# Designing a minibinder against an ArsR family transcriptional regulator

The target is an ArsR family transcriptional regulator: MLETFQKELELYESNAELLKVLAHPVRLCIVKGLIERGPSNVSTMYTGLNMPQSTISQHLAKLKSAKIVSSERKGLEIYYKVENETIIQLVRVLLG

The starting minibinder: QFPIPDFKKKFTKKQVREAADIFKNWFGGKADDLVDSILNTVFPNDDDKVDIFTVLFILEVLARLS

Folding the sequences together gives this model.
Amino acid sequence: MLETFQKELELYESNAELLKVLAHPVRLCIVKGLIERGPSNVSTMYTGLNMPQSTISQHLAKLKSAKIVSSERKGLEIYYKVENETIIQLVRVLLG
Amino acid sequence: QFPIPDFKKKFTKKQVREAADIFKNWFGGKADDLVDSILNTVFPNDDDKVDIFTVLFILEVLARLS
Repeated sequence: MLETFQKELELYESNAELLKVLAHPVRLCIVKGLIERGPSNVSTMYTGLNMPQSTISQHLAKLKSAKIVSSERKGLEIYYKVENETIIQLVRVLLG
Repeated sequence: QFPIPDFKKKFTKKQVREAADIFKNWFGGKADDLVDSILNTVFPNDDDKVDIFTVLFILEVLARLS
């Protein structure tokens, strides 16, 4: 019982999970913007989307946990980017 | 400027099939019969169109069944 639950949690990160996480209007805006503008910090995103910082940060955490975006520290700022080529192609085909 | 996607954009059966082809390697390769079955269910008429969220759901289902 407990081991079966743990195995289900280990299967949490799948290609289907990437698509499920991507299927949200705010997260689509973030991902499309990161692909088109390149790496961006949180301030650029919440200002550009006119949304609260906490809302943008919560969506970024979900995108990062699903490995749709990655982050890198550059000086005093953290920048996010999309590196998954299949996600990039899909966004360009569907949202481009 | 952060562009906002056109969430009212609709997609044809052909466009959804093209999207599924992008992900075919994630679906284990040979999913053509599954793709056709799902698309014929979602698009009972060739003139039907769906929104981006339905497209992403179709792709999610394909990924789970592969």

All structures and outcomes here are computed predictions of the interface, and none has been tested by experiment.

## 1. F11I+F53N+L59I

How does F11I+F53N+L59I compare with the starting design, the first template?

It comes out far behind in the prediction. In binder helix 3, F53 lies against target A23, H24, P25 and L28, whereas asparagine holds no lasting contact. The two isoleucines only graze the target, loosening contacts with its L94, L19 and L90. Lost hydrophobic packing is the likely cause, though the three effects cannot be separated.

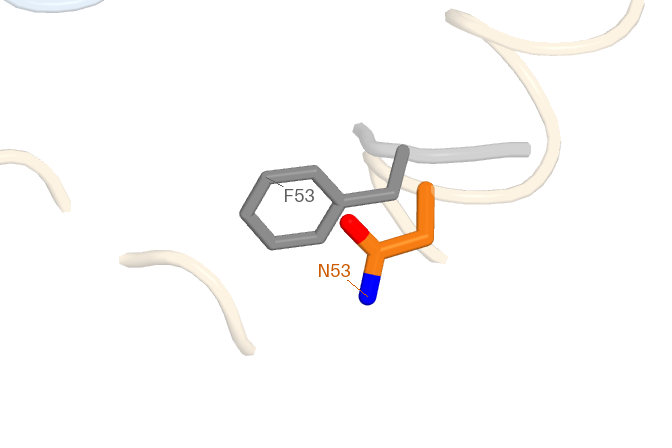
F53N with the old binder laid onto the new pose, old side chain gray and new orange; target residues, otherwise blue, are too distant to be drawn. Each close-up shows one of several predicted models, with close polar atoms joined by dashes; the text counts only contacts that most of the models share.

## 2. K9R

What does K9R do in the binder's opening loop?

Predicted binding is essentially unchanged, so the template stays. Lysine brushes target V93 and L94, while arginine forms a hydrogen bond to the L94 backbone. That bond brings no evident benefit, perhaps because it competes with water.

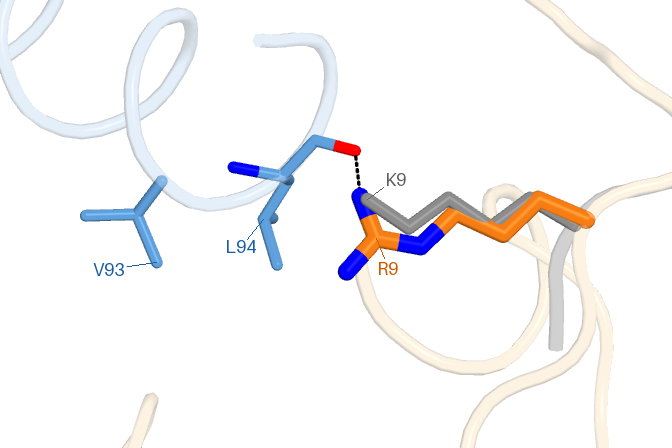
K9R beside target V93 and L94.

## 3. I22L

Does I22L, in binder helix 1, make a difference?

The mutant draws level in the prediction and is not kept. Leucine retains isoleucine's contact with target V93 but loses Q89, while binder W26 gains a backbone hydrogen bond to target N15. These small shifts may cancel.

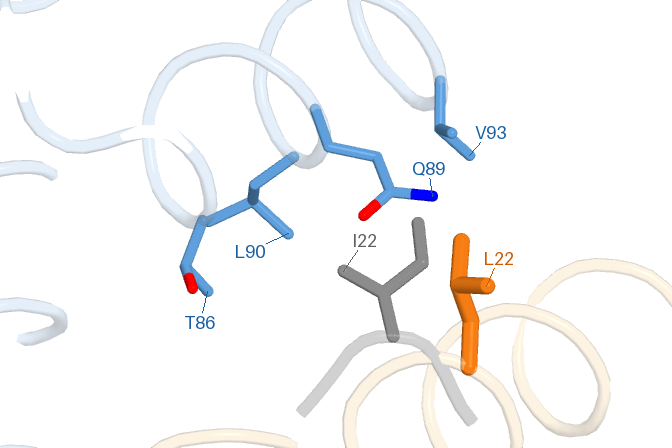
I22L with target T86, Q89, L90 and V93.

## 4. W26S+L59W+A63L

How does W26S+L59W+A63L fare?

Predicted binding is reduced. Serine trades tryptophan's packing against target N15, L18 and T86 for a hydrogen bond to T86. Binder W59 meets target L94 instead of L19 and L90, and binder L63 reaches target N15 as well as A16. The new contacts apparently fail to repay the lost packing.

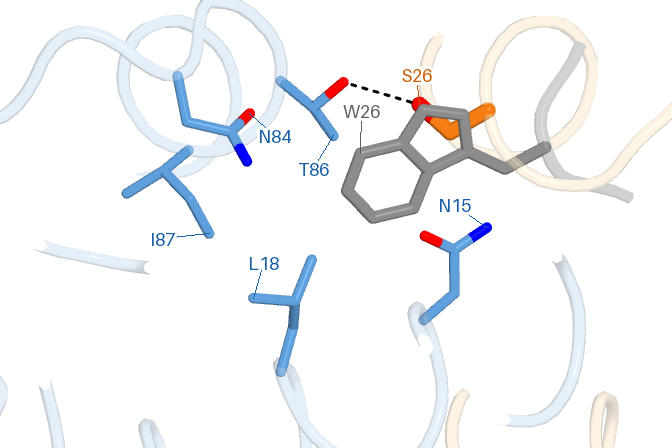
W26S among target N15, L18, N84, T86 and I87.

## 5. F7D+L56V+E60F

What follows from F7D+L56V+E60F?

This set is expected to hurt badly, and the model cannot place the mutant reliably. In the template, binder F7 covers target P25, L28 and C29, binder L56 meets target A23 and L28, and binder E60 lies on target A16 and K20. A charge on a nonpolar patch, a shorter side chain and the loss of an acid near lysine could each contribute.

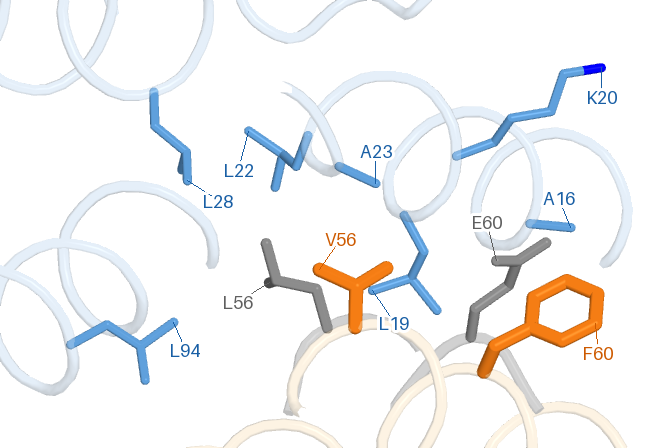
L56V+E60F near target A16, K20, A23 and L28.

## 6. F7K

What happens with F7K alone?

The mutant falls behind in the prediction. Lysine still reaches target P25 but gives up the ring's contacts with L28 and C29. This largely nonpolar patch seems to suit a broad hydrophobic side chain better than a slender, charged one.

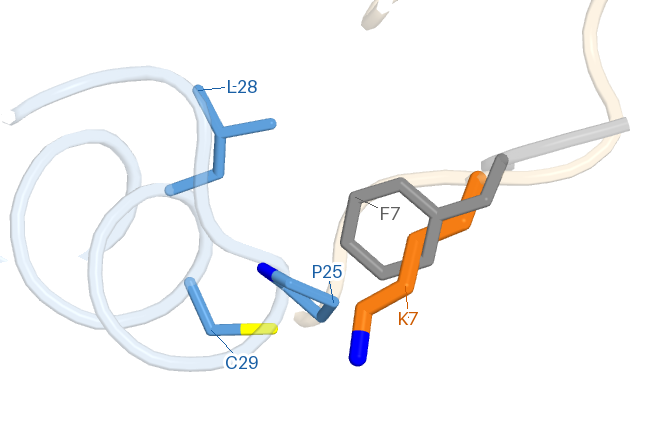
F7K facing target P25, L28 and C29.

## 7. P3H

How does P3H, near the binder's N-terminus, compare?

Predicted binding is improved, and this mutant becomes the template. Proline rests on target G33 and E36, whereas histidine only skims K32 and E36. Nearby, binder I4 gains target C29 and binder F2 loses target I30. The loop may settle differently without proline, but the contacts do not clearly explain the gain.

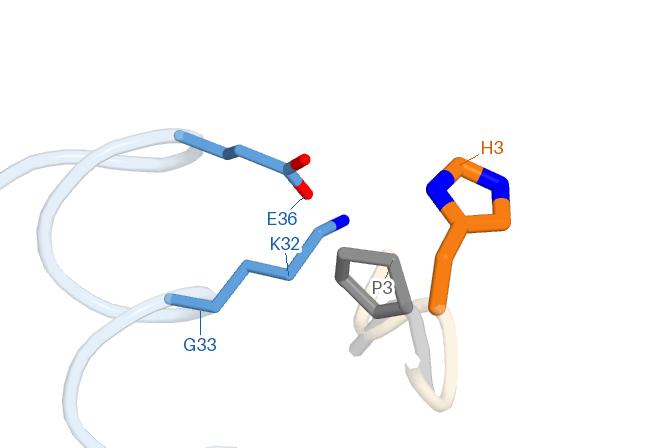
P3H with target K32, G33 and E36.

## 8. F2I

What is the effect of F2I in the same loop?

It is expected to hurt. Phenylalanine spans target G33, R37, M45, G48 and L49, and isoleucine keeps only G48. Glycines leave room for a flat ring to approach the backbone, and a smaller, branched side chain probably cannot cover that surface.

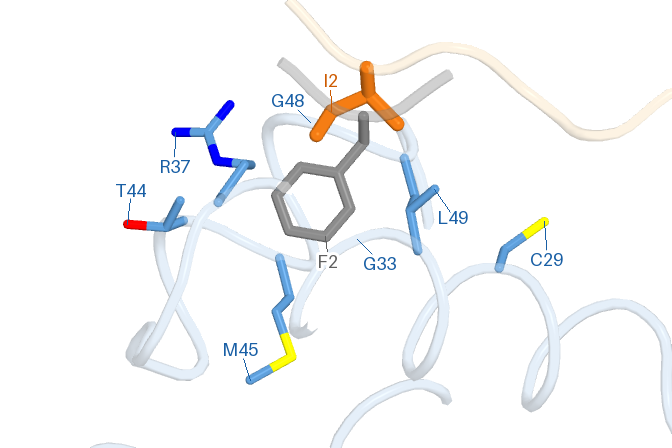
F2I with target G33, R37, M45, G48 and L49.

## 9. G28W+L56F+S66Y

Where does G28W+L56F+S66Y stand against the template?

It comes out behind in the prediction. Binder F56 keeps leucine's contacts with target L22, A23 and L28 and adds L19, L90 and L94. Binder W28 settles on target Y12, which Y66 grazes. However, binder I52, F53 and E60 lose target L94, L28 and A16, respectively, suggesting that the added bulk displaces its neighbours.

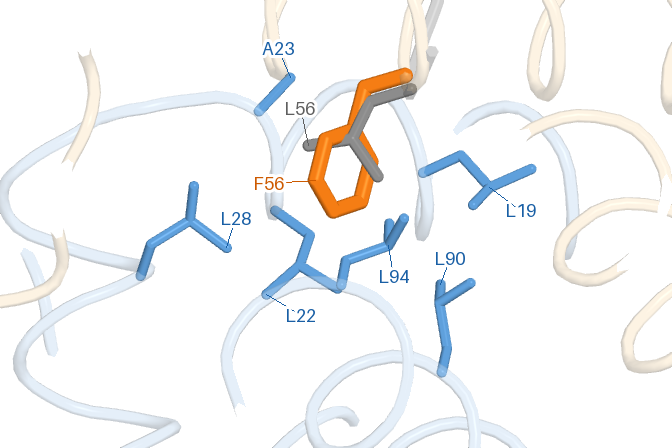
L56F among target L19, L22, A23, L28, L90 and L94.

## 10. I52V+F53L+L56R

What does I52V+F53L+L56R do in helix 3?

Predicted binding drops sharply, with no dependable model of the complex. The original residues cover a mostly hydrophobic surface that includes target L22, A23, P25, L28, L94 and L95. Burying arginine there is probably costly, and the two smaller side chains may add to the loss.

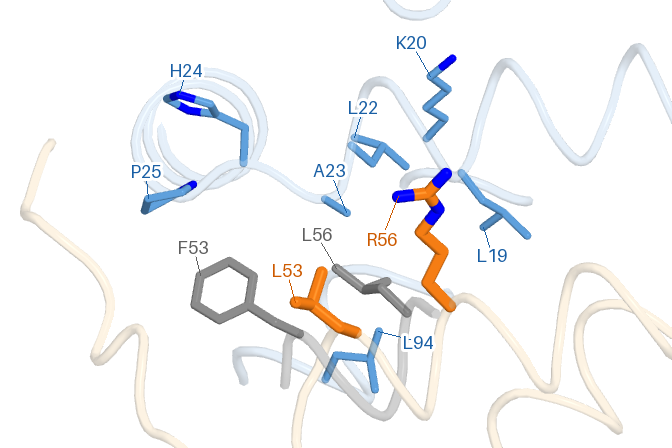
F53L+L56R near target L22, A23, H24 and P25.

## 11. F53A

How does the single change F53A fare?

The prediction puts it far behind. Alanine keeps none of the ring's contacts with target A23, H24, P25 and L28. Binder I4 also loses target C29, and binder L56 loses target L22. Because the change stands alone, it points to F53 as an anchor of the interface.

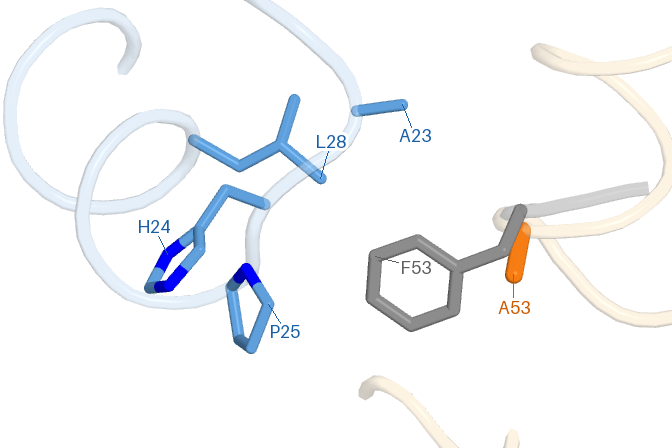
F53A opposite target A23, H24, P25 and L28.

## 12. K9Y

Does K9Y shift the prediction?

Hardly at all, and the template is retained. Lysine only brushes target L94, and tyrosine finds no stable partner. Together with K9R, this suggests that binder position 9 is a tolerant edge site.

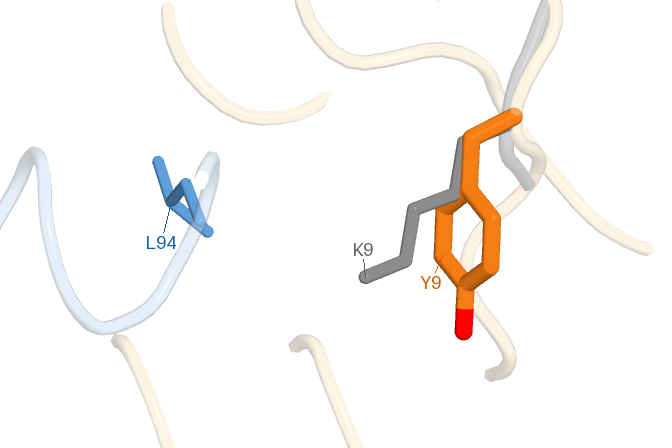
K9Y near target L94.

## 13. I22Y+W26I+F53Y

What comes of I22Y+W26I+F53Y?

Predicted binding is reduced. Binder Y53 keeps all of phenylalanine's partners, and binder Y22 stays on target V93 while hydrogen bonding to Q89. Binder I26 holds target T86 but lets go of N15, L18 and L19. That loss may matter, as may burial of the Y53 hydroxyl, but neither is tested alone.

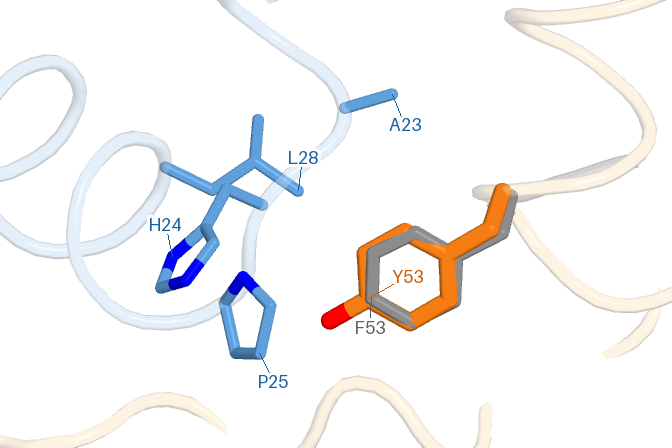
F53Y against target A23, H24, P25 and L28.

## 14. F11Y+K30N+F43L

How does F11Y+K30N+F43L compare?

It comes out ahead in the prediction, and all three changes join P3H in the template. Binder Y11 preserves the ring's packing on target L94 and adds a hydrogen bond to its backbone, while binder I22 gains target T86. Binder positions 30 and 43 make no lasting target contact before or after. F11Y is thus a plausible cause, although the others could act through the fold.

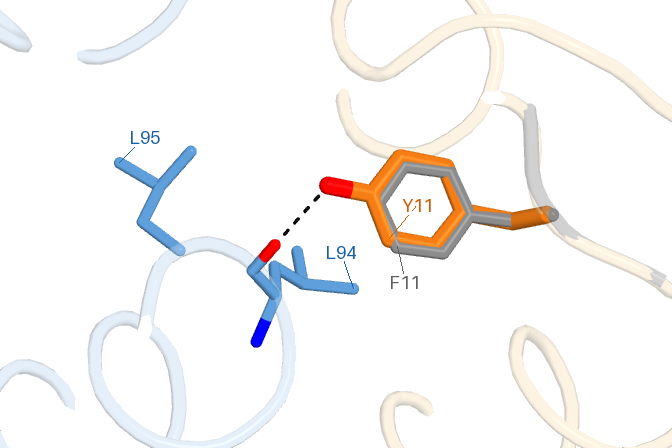
F11Y beside target L94 and L95.

## 15. K9R+N25P+W26L

What is the result of K9R+N25P+W26L?

Predicted binding stays about the same, so nothing is carried forward. Binder R9 again bonds to the backbone of target L94, and binder position 25 remains out of contact. Binder L26 keeps target N15 but loses L18, L19 and T86. Tryptophan therefore seems replaceable here, at least in this combination.

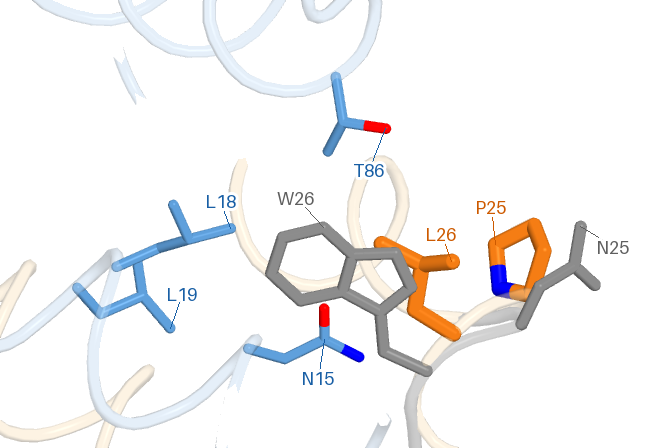
N25P+W26L with target N15, L18, L19 and T86.

## 16. K9L+F23H+S66E

Where does K9L+F23H+S66E land?

It lands far behind in the prediction, without a trustworthy bound arrangement. In the template, binder F23 sits against target L19, T86 and L90, while binder K9 and S66 scarcely reach the target. A polar histidine between leucines is the leading suspect, though the other changes are not excluded.

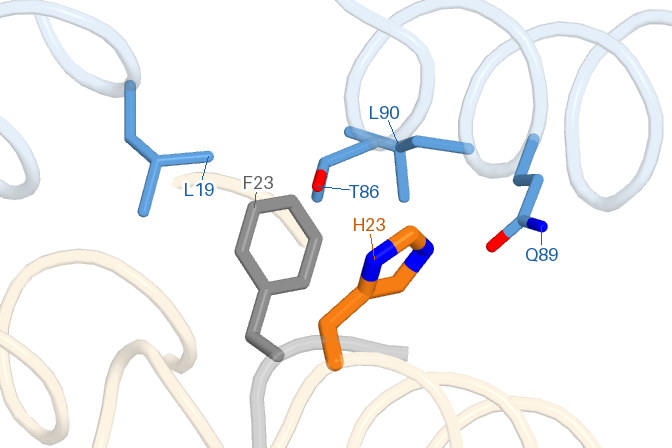
F23H, with the mutant laid onto the earlier design's pose, near target L19, T86, Q89 and L90.

## 17. F23A+W26L+G29P

What does F23A+W26L+G29P do?

It is expected to help, and the mutant becomes the template. Binder A23 only grazes target T86, giving up L19 and L90, but binder I22 now reaches L90. Binder L26 keeps target N15, L19 and T86, loses L18 and adds a backbone hydrogen bond to N15. Binder P29 brushes target Y12.

Elsewhere, binder N25 hydrogen bonds to target T86, and binder R64 no longer sits near the like charge of target K20. Smaller side chains may let helix 1 reseat, but the credit belongs to the whole set.

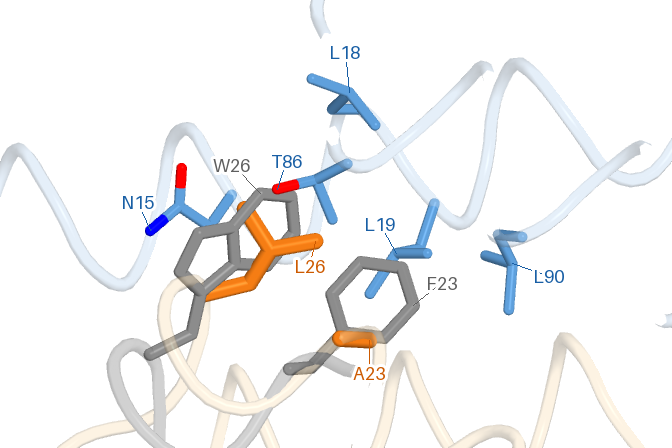
F23A+W26L with target N15, L18, L19, T86 and L90.

## 18. I4S+F7L+A23L

How does I4S+F7L+A23L fare?

Predicted binding is reduced. Binder S4 and L7 both give up packing on target C29. Binder L23 regains target L19, T86 and L90, yet binder N25 loses its hydrogen bond and binder L26 loses target L19. A looser opening loop, a shifted helix 1 or both could be responsible.

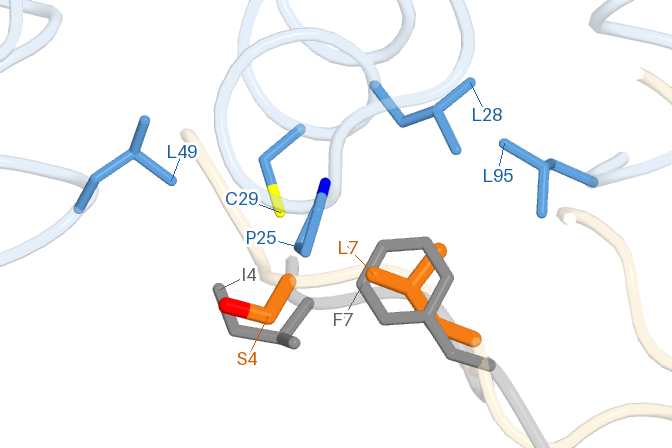
I4S+F7L near target P25, L28, C29, L49 and L95.

## 19. K9R+N25P+I38E

What is the effect of K9R+N25P+I38E?

The prediction is roughly a tie, and the template stands. Binder R9 gains its hydrogen bond to the backbone of target L94, while proline at binder position 25 loses the one to target T86, possibly an even trade. Position 38, in binder helix 2, has no lasting target contact either way.

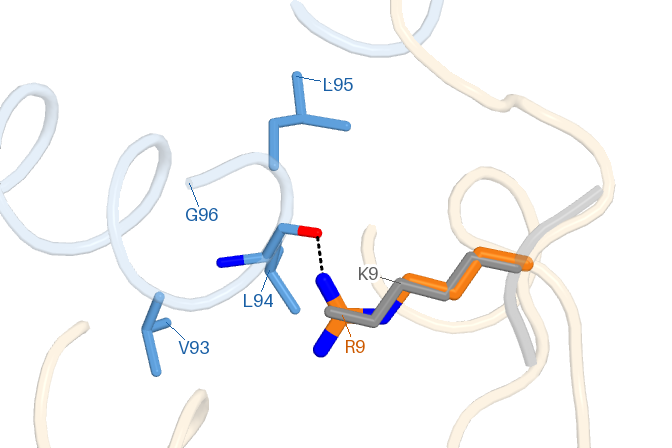
K9R with target V93, L94, L95 and G96.

## What this target wants from a binder

The best design is mutant 17, which carries P3H+F11Y+F23A+W26L+G29P+K30N+F43L. It comes out far ahead of the start in the prediction, with a confidently modelled interface.

Its sequence: QFHIPDFKKKYTKKQVREAADIAKNLFGPNADDLVDSILNTVLPNDDDKVDIFTVLFILEVLARLS

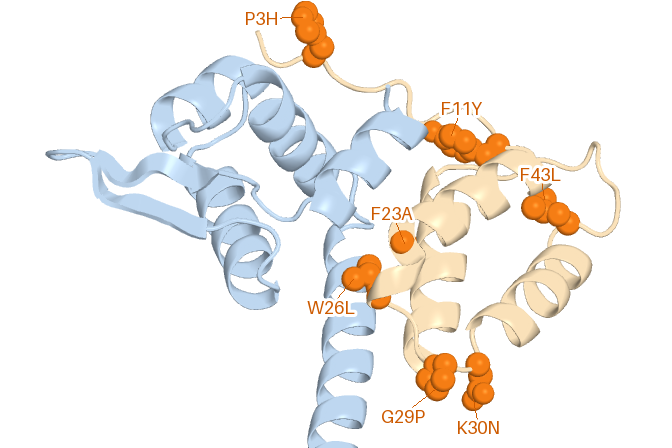
The final complex, target pale blue and binder pale orange, with side chains that differ from the start as orange spheres.

The predictions favor a mainly hydrophobic interface with phenylalanine at three binder positions: F53 on target A23, H24, P25 and L28, F7 on target P25, L28 and C29, and F2 on the surface around target G33, M45 and L49. Binder I52, V55, L56 and L59 supply medium-sized aliphatic side chains against the target's leucines, and binder I4 helps cover target C29.

The favored design also has histidine at position 3, and a tyrosine at 11 that both packs and hydrogen bonds at target L94. In binder helix 1, a small A23 accompanies I22, N25 and L26, which together engage target N15, L19, T86 and L90. The support for Y11 and for this helix arrangement comes only from combined changes.

The predictions argue against shrinking the three phenylalanines and against charge at binder position 7. Less directly, they discourage arginine at 56, histidine at 23 and large aromatics at 56 or 59. Changing position 9 offers little, and an added contact is not expected to help if it costs the packing around it.